# Fitting a minibinder to ribonuclease VapC

The binder covered a mostly helical surface of ribonuclease VapC from Pseudomonadota, where tryptophan, phenylalanine and leucines formed a hydrophobic patch beside histidines and charged residues.

Target sequence: MIVVDTSVWIFALRDVQRESVAKLHRATAQGKILLGDMVLLEVLRGAHDDRHATFLETHLRKYPIVPMMDDRLAVAAAANYRHLRARGITIRALADLIIATFCIEHGHMLLHDDRDFLPMAEYLGLQLA

Starting minibinder, 92 residues: MAEPRPVSFLRIATALAYLYDYLERLRRGEEPPPELVAEVARIRAWYLSLSPEDRERFRELAREYPSAEEMRELMLDFLREVDRELDEARRQ

In silico complex, binder last:
Amino acid sequence: MIVVDTSVWIFALRDVQRESVAKLHRATAQGKILLGDMVLLEVLRGAHDDRHATFLETHLRKYPIVPMMDDRLAVAAAANYRHLRARGITIRALADLIIATFCIEHGHMLLHDDRDFLPMAEYLGLQLA
Amino acid sequence: MAEPRPVSFLRIATALAYLYDYLERLRRGEEPPPELVAEVARIRAWYLSLSPEDRERFRELAREYPSAEEMRELMLDFLREVDRELDEARRQ
């Protein structure tokens, strides 16, 4: 399956011409998308108002929604953070670390438009869509 | 050459949110902020650039947008006026 990062959803909201958004549309048509609950949170908190948030939620619930965090994932994510830090790389956004670790641990690909994921692909085995 | 790009429901939903805000302020007799006026102008231009299929999808989502009946009719009237302008341009 393909997990779609918040960065791609935000570009789709802004109608930015990006390859990541084109990939989102193709993956949607193929039924390959998983929506992480942390990604849902990040998209909805950026809504214009409650009416907009309600409409977004209604349509986003057409994707399978999965919880992204548990105690075993927390341990794996913490280890991934330390591994990157040993290479001089600091992941500033906790959500990015959790999303990437979820994809690695469950064998999902990540569709993203955020350069912060690139070290995790290079050093941690994150597969990119 | 360029591959047609399907229009995201998220982009349409965001456009409807700004359009709703704009029209609601006008209905109350309020002057919309300049940034909102500019955003609605961009939405109008974008709507005109869409394929007929994507314009219909835009109108379908406008009908679904959580709205009081009066506000839904104002949004649909806005889109009908833009559609009418497009049809007039094509007769040239």
């Amino acid at each position: 399956m393909i997990v779609v990062d918040t960065s791609v959803w935000i570009f789709a909201l802004r109608d930015v011409q990006r390859e990541s958004v084109a990939k989102l549309h193709r993956a949607t048509a193929q039924g390959k998308i998983l929506l992480g609950d942390m990604v849902l949170l990040e998209v909805l908190r950026g809504a214009h108002d409650d009416r907009h948030a309600t409409f977004l939620e209604t349509h986003l619930r057409k994707y399978p929604i999965v919880p992204m965090m548990d105690d075993r994932l927390a341990v794996a994510a913490a280890a991934n953070y330390r591994h990157l830090r040993a290479r001089g790389i600091t992941i500033r956004a906790l959500a990015d670390l959790i999303i990437a670790t979820f994809c690695i641990e469950h064998g999902h690909m990540l569709l993203h438009d955020d350069r912060d994921f690139l070290p995790m692909a290079e050093y941690l085995g994150l597969q990119l869509a | 050459m360029a591959e047609p790009r399907p229009v995201s429901f998220l982009r349409i939903a965001t456009a409807l949110a700004y359009l709703y805000d704009y029209l609601e302020r006008l209905r109350r007799g309020e002057e919309p902020p300049p940034e909102l006026v500019a955003e609605v102008a961009r939405i109008r231009a974008w709507y005109l650039s869409l394929s007929p299929e994507d314009r219909e999808r835009f109108r379908e989502l406008a009908r679904e947008y959580p709205s009081a009946e009066e506000m839904r009719e104002l949004m649909l009237d806005f889109l009908r006026e833009v559609d009418r302008e497009l049809d007039e341009a094509r007769r040239q």

The binder's first helix lay across this surface, while its third helix and the following loop met target Arg51 and Phe55. All structures and binding effects here came from computation, not experiment. Each mutant carried binder substitutions made on the baseline, the best design up to that point.

## 1. L10V/A13T

Computed binding fell sharply with L10V/A13T. Binder Leu10 had rested against target Trp9, Leu13 and Leu60, and binder Ala13 against target Phe55. The mutant could not be placed reliably. Valine may have been too short, or threonine too bulky.

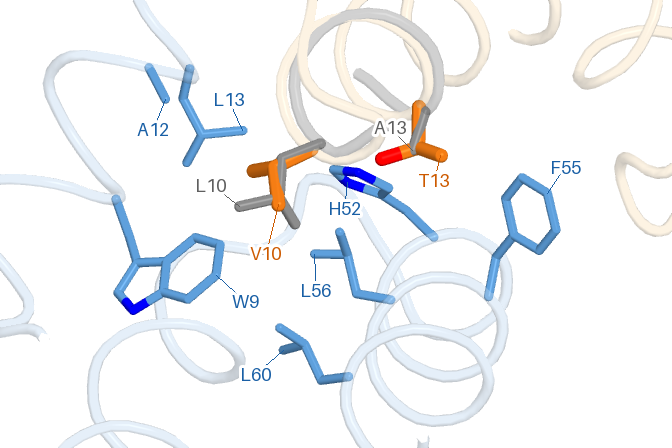
L10V/A13T near target Trp9, Leu13 and Phe55, with old side chains gray, new ones orange and target residues blue. These views use one predicted model apiece and draw its polar contacts as dashes; a bond that most other predictions lack is treated as absent in the text.

## 2. E64Q/S67P

E64Q/S67P was less likely to bind, by the model. Binder Glu64 had touched target Phe55, while binder Ser67 only grazed target Arg51. With no dependable pose, a lost charge and a stiffer loop both remained possible causes.

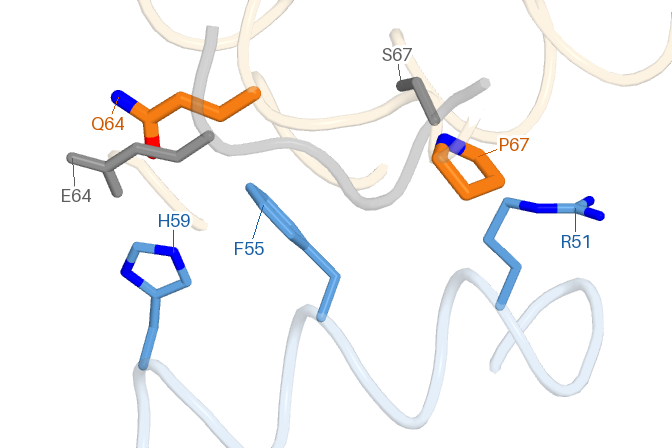
E64Q/S67P beside target Arg51, Phe55 and His59.

## 3. Y65P

Y65P sent computed binding far down. Binder Tyr65, ending helix 3, had leaned on target Arg51 and Phe55. The new pose was uncertain, but proline removed the aromatic ring and may have distorted the helix.

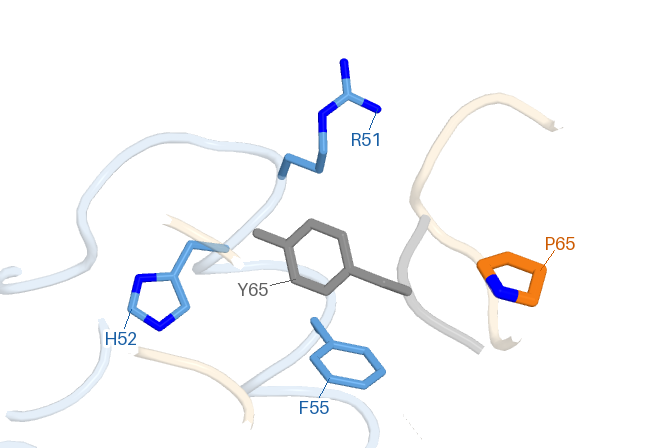
Y65P laid onto the earlier design's pose, with target Arg51, His52 and Phe55.

## 4. F9Y/T14I

The model rated F9Y/T14I much less likely to bind. Binder Phe9 had contacted target His59 and Leu60, and binder Thr14 had hydrogen-bonded to target His52. No trustworthy pose emerged. Adding a hydroxyl near leucine or removing the one that paired with histidine could have hurt.

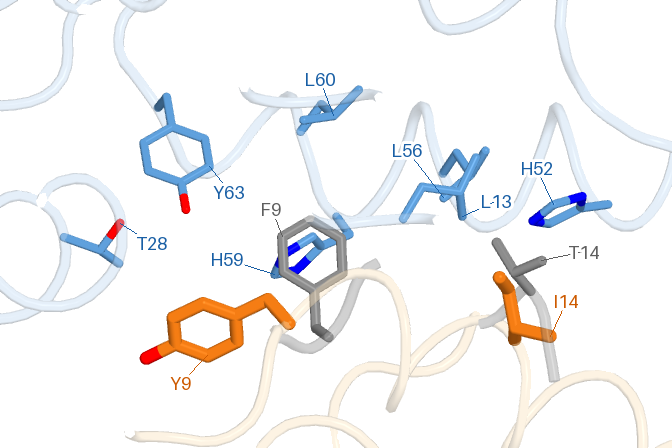
F9Y/T14I among target His52, His59 and Leu60.

## 5. L10I

Computed binding went up with L10I, which became the baseline. Binder Ile10 kept leucine's contacts with target Trp9 and Leu13, and exchanged target Leu60 for Ala12 and Leu56. Isoleucine's earlier branching probably suited this patch. Valine branches likewise but is smaller, and had been tried only alongside A13T.

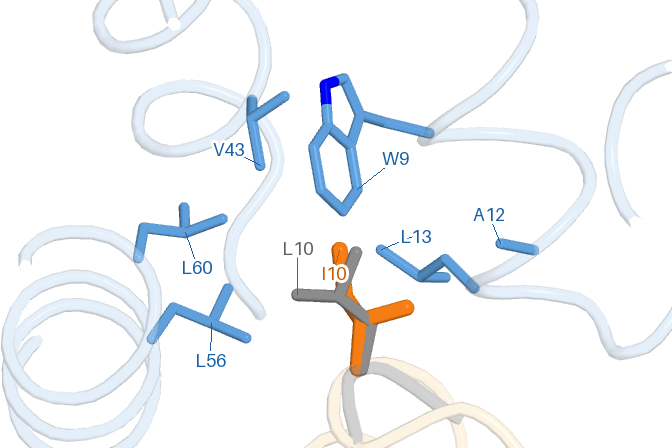
L10I amid target Trp9, Ala12, Leu13, Leu56 and Leu60.

## 6. F9L/P66E

With F9L/P66E, computed binding dropped steeply. Binder Leu9 retained target His59 but lost Leu60. Binder Glu66 formed a salt bridge with target Arg51, replacing proline's backbone hydrogen bond to it and contacts with it and Phe55. Binder Tyr20 also lost its hydrogen bond to that arginine. The new charge pairing apparently could not offset these losses.

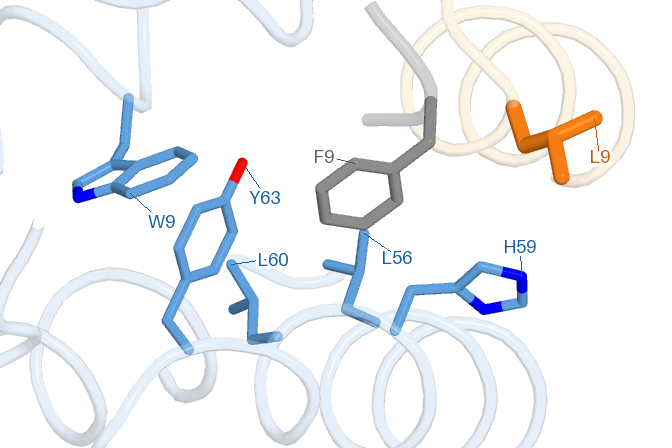
F9L near target Trp9, His59 and Leu60.

## 7. A17Y/P66S

A17Y/P66S left computed binding about level and was not kept. Binder Tyr17 touched target His48 and Asp49, where alanine had touched His48 and His52, and binder Ser66 only brushed target Arg51. Binder Thr14 lost target His52, while binder Glu24 gained a salt bridge to target Arg51. Gains and losses may have cancelled.

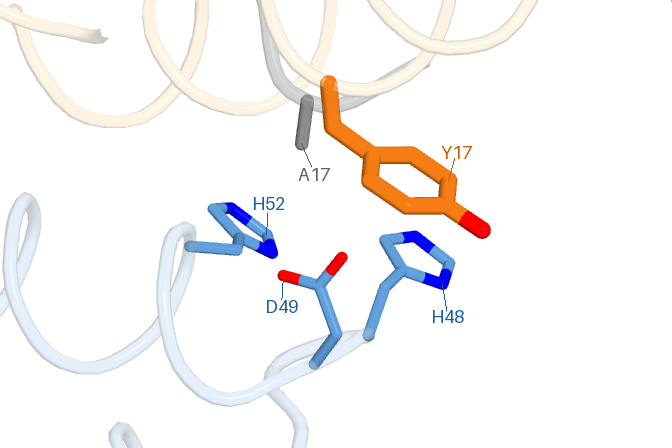
A17Y beside target His48, Asp49 and His52.

## 8. S8A/E64R

S8A/E64R was far less likely to bind, by the model. Binder position 8 lost its faint contacts with target Ala12 and His25. Binder Arg64 still hydrogen-bonded to target His59, but left Phe55 and sat close to target Lys62, suggesting repulsion between positive charges.

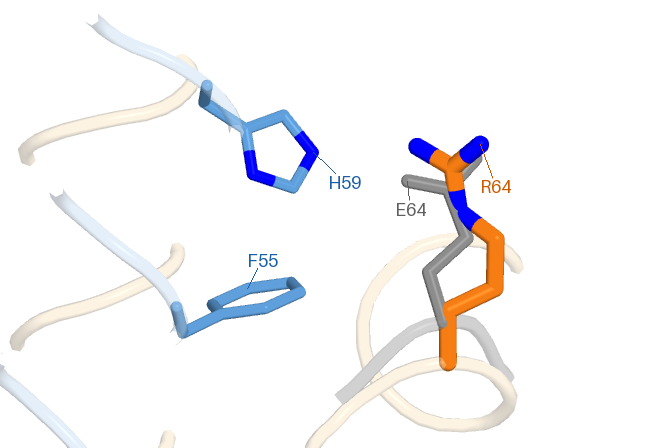
E64R next to target Phe55 and His59.

## 9. S8L/D21Y

Computed binding plunged with S8L/D21Y. Binder Ser8 had lain near target Ala12 and His25, and binder Asp21 had hydrogen-bonded to target His48. Either bulky replacement might have crowded the interface, but the pose was too uncertain to tell.

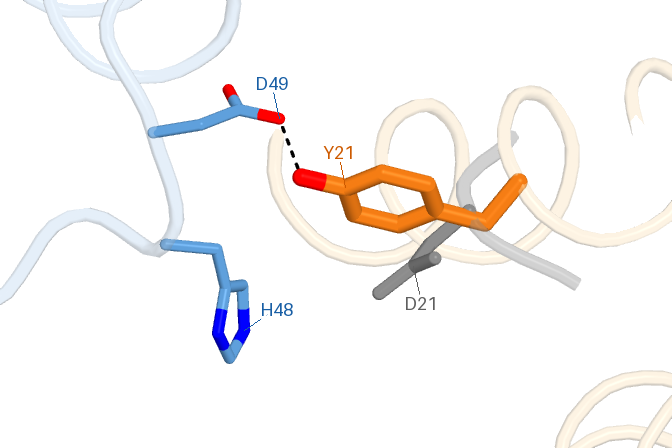
D21Y near target His48 and Asp49.

## 10. P6T/L76E

P6T/L76E raised computed binding, and both substitutions were carried forward. Binder Thr6 kept proline's contact with target His25 and restored a backbone hydrogen bond seen in the starting design. Binder Ser8 settled against target Ala12, and binder Glu24 formed a salt bridge with target Arg51. Binder position 76, in helix 4, had no lasting contact before or after, so any contribution was presumably indirect.

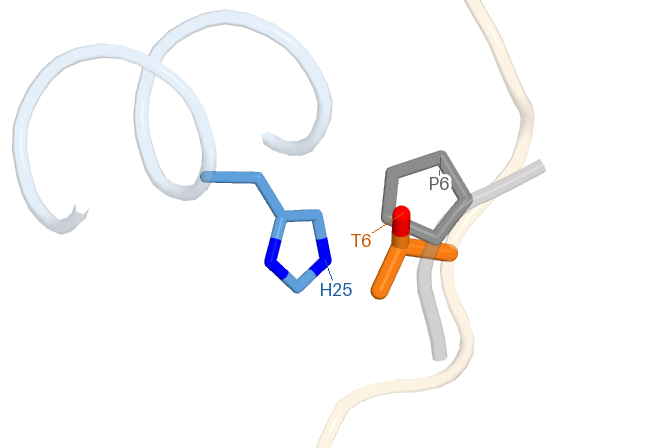
P6T beside target His25.

## 11. A68D

Computed binding was essentially unchanged by A68D, so the baseline stayed. Neither alanine nor aspartate at this binder loop position engaged the target steadily, which probably explained the tolerance.

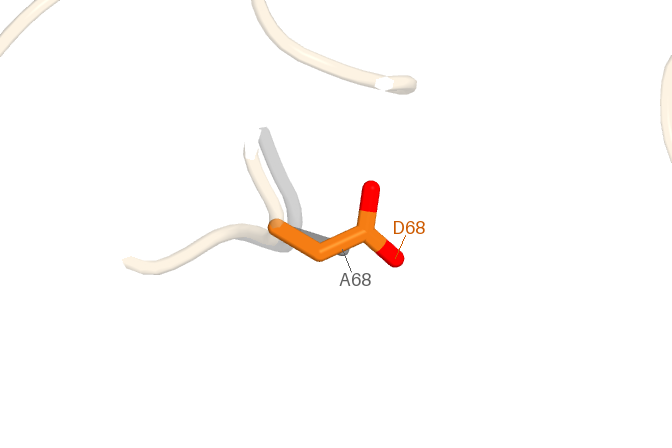
A68D, with no target residue close enough to be drawn.

## 12. I10Y/R11E

I10Y/R11E made the design much less likely to bind, by the model. Binder Ile10 had occupied the patch around target Trp9, and binder Arg11 had lain against target Leu13 and Asp15. No reliable placement was found. Tyrosine may have been too large, and glutamate may have repelled the aspartate.

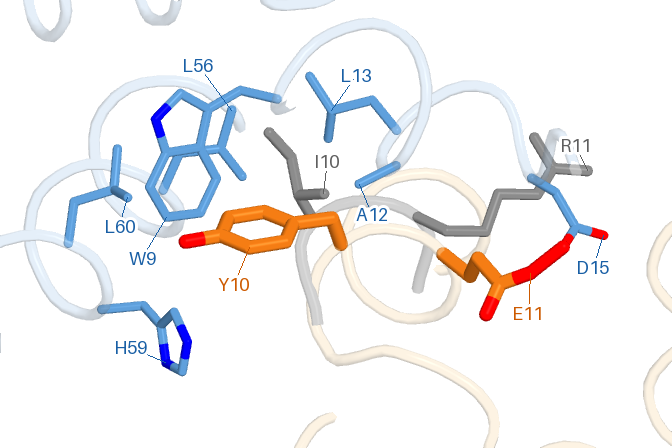
I10Y/R11E among target Trp9, Ala12, Leu13 and Asp15.

## 13. Y65L

Y65L brought a large fall in computed binding. Binder Tyr65 had contacted target Arg51 and Phe55 and hydrogen-bonded to the backbone of target His52. Leucine kept Phe55 and reached target Thr58, but lost the other two. Since leucine suits helices, this suggested that tyrosine's ring and hydroxyl mattered beyond any backbone damage from the earlier proline.

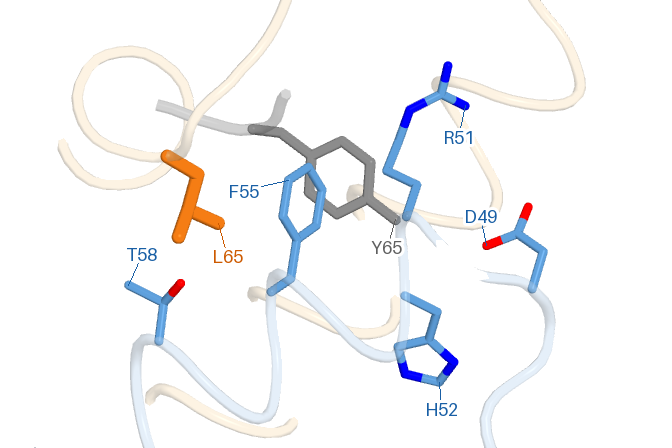
Y65L near target Arg51, His52, Phe55 and Thr58.

## 14. T6P/L74G

Computed binding went down with T6P/L74G. Binder Pro6 held target His25 just as threonine had, and binder position 74 made no steady contact either way. Apart from binder Ser8 slipping off target Ala12, the contacts explained little. Glycine may have destabilized helix 4.

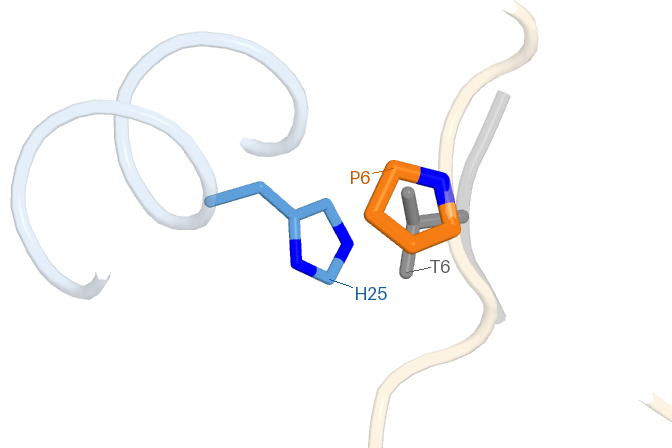
T6P next to target His25.

## 15. D21K/E24R

By the model, D21K/E24R was far less likely to bind. Binder Lys21 lost aspartate's hydrogen bond to target His48. Binder Arg24 put a positive charge beside target Arg51, where glutamate had formed a salt bridge, probably turning attraction into repulsion.

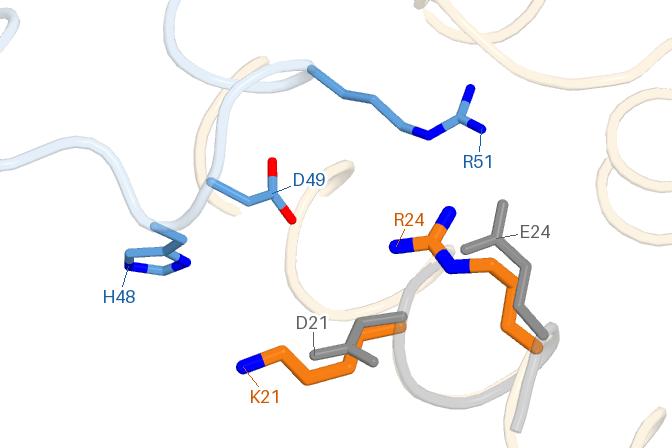
D21K/E24R beside target His48, Asp49 and Arg51.

## 16. R11K/P66A

Computed binding rose with R11K/P66A, making it the baseline. Binder Lys11 touched target Leu13 and Asp15 as arginine had, while binder Ala66 gave up proline's contacts with target Arg51 and Phe55. Binder Tyr20 regained its hydrogen bond and contact with target Arg51 as binder Glu24 let go, and binder Glu64 settled against target His59. This rearrangement may have helped, but neither substitution was tested alone.

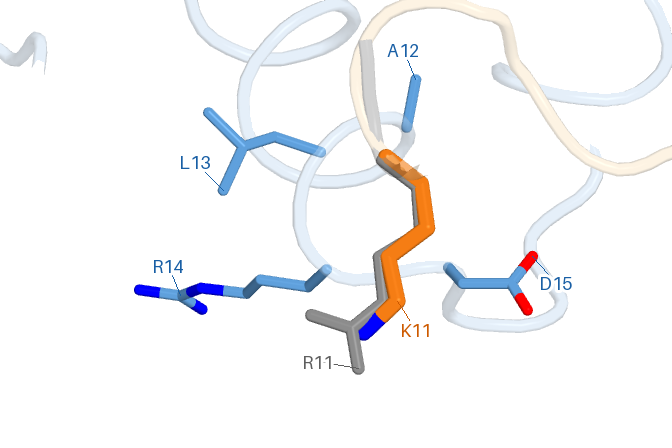
R11K near target Leu13, Arg14 and Asp15.

## 17. T6Y/F9Y

T6Y/F9Y lowered computed binding greatly. Binder Tyr6 still touched target His25 but lost the backbone hydrogen bond. Binder Tyr9 kept target His59 and shifted from Leu60 to Phe55. Its hydroxyl may have suited the leucine surface poorly, although F9Y was never isolated.

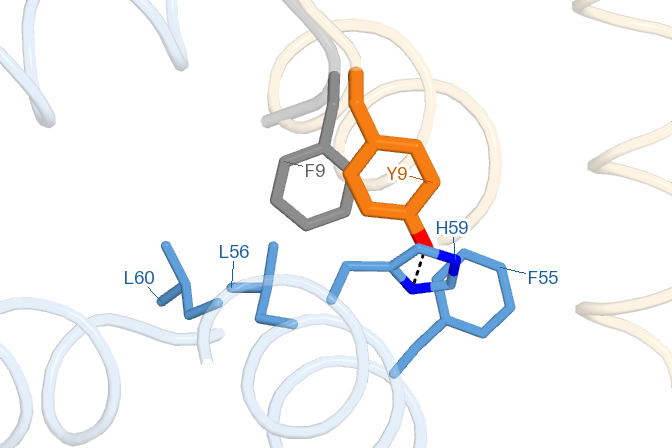
F9Y among target Phe55, Leu56, His59 and Leu60.

## The resulting design and what VapC favored

Mutant 16 was the best overall, carrying P6T/L10I/R11K/P66A/L76E. By the model, it was far more likely to bind than the starting design.

Final sequence: MAEPRTVSFIKIATALAYLYDYLERLRRGEEPPPELVAEVARIRAWYLSLSPEDRERFRELAREYASAEEMRELMEDFLREVDRELDEARRQ

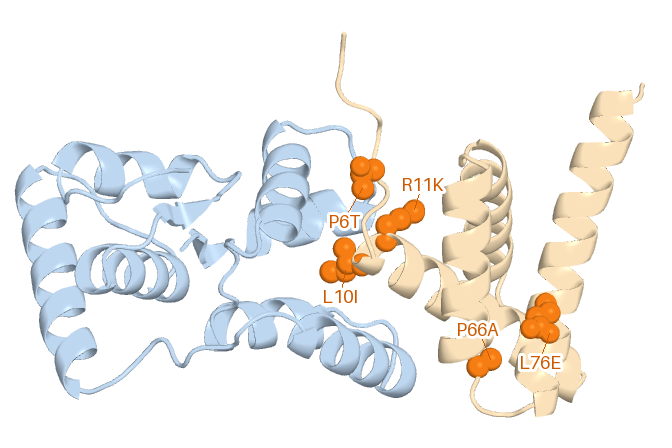
The whole final complex, with the target pale blue, the binder pale orange and side chains that differ from the start as orange spheres.

The predictions favored closely fitted hydrophobic side chains on the binder's first helix. The clearest case was binder Ile10, against target Trp9, Ala12 and Leu13. Paired substitutions also supported binder Phe9 against target His59 and Leu60. On helix 3, single substitutions supported binder Tyr65, which combined contact with target Arg51 and Phe55 with a hydrogen bond to the target backbone.

Around that core, on less direct evidence, the predictions favored polar partners for the target's histidines: binder Thr6 and Ser8 for His25, Thr14 for His52, Asp21 for His48 and Glu64 for His59. Lysine or arginine at binder position 11 suited target Asp15, while binder loop positions 66 and 68 tolerated some change.

The predictions argued against replacing binder Tyr65 and, more tentatively, against changing side-chain size at binder positions 9 and 10, placing positive charge near target Arg51 or Lys62, or placing negative charge near target Asp15.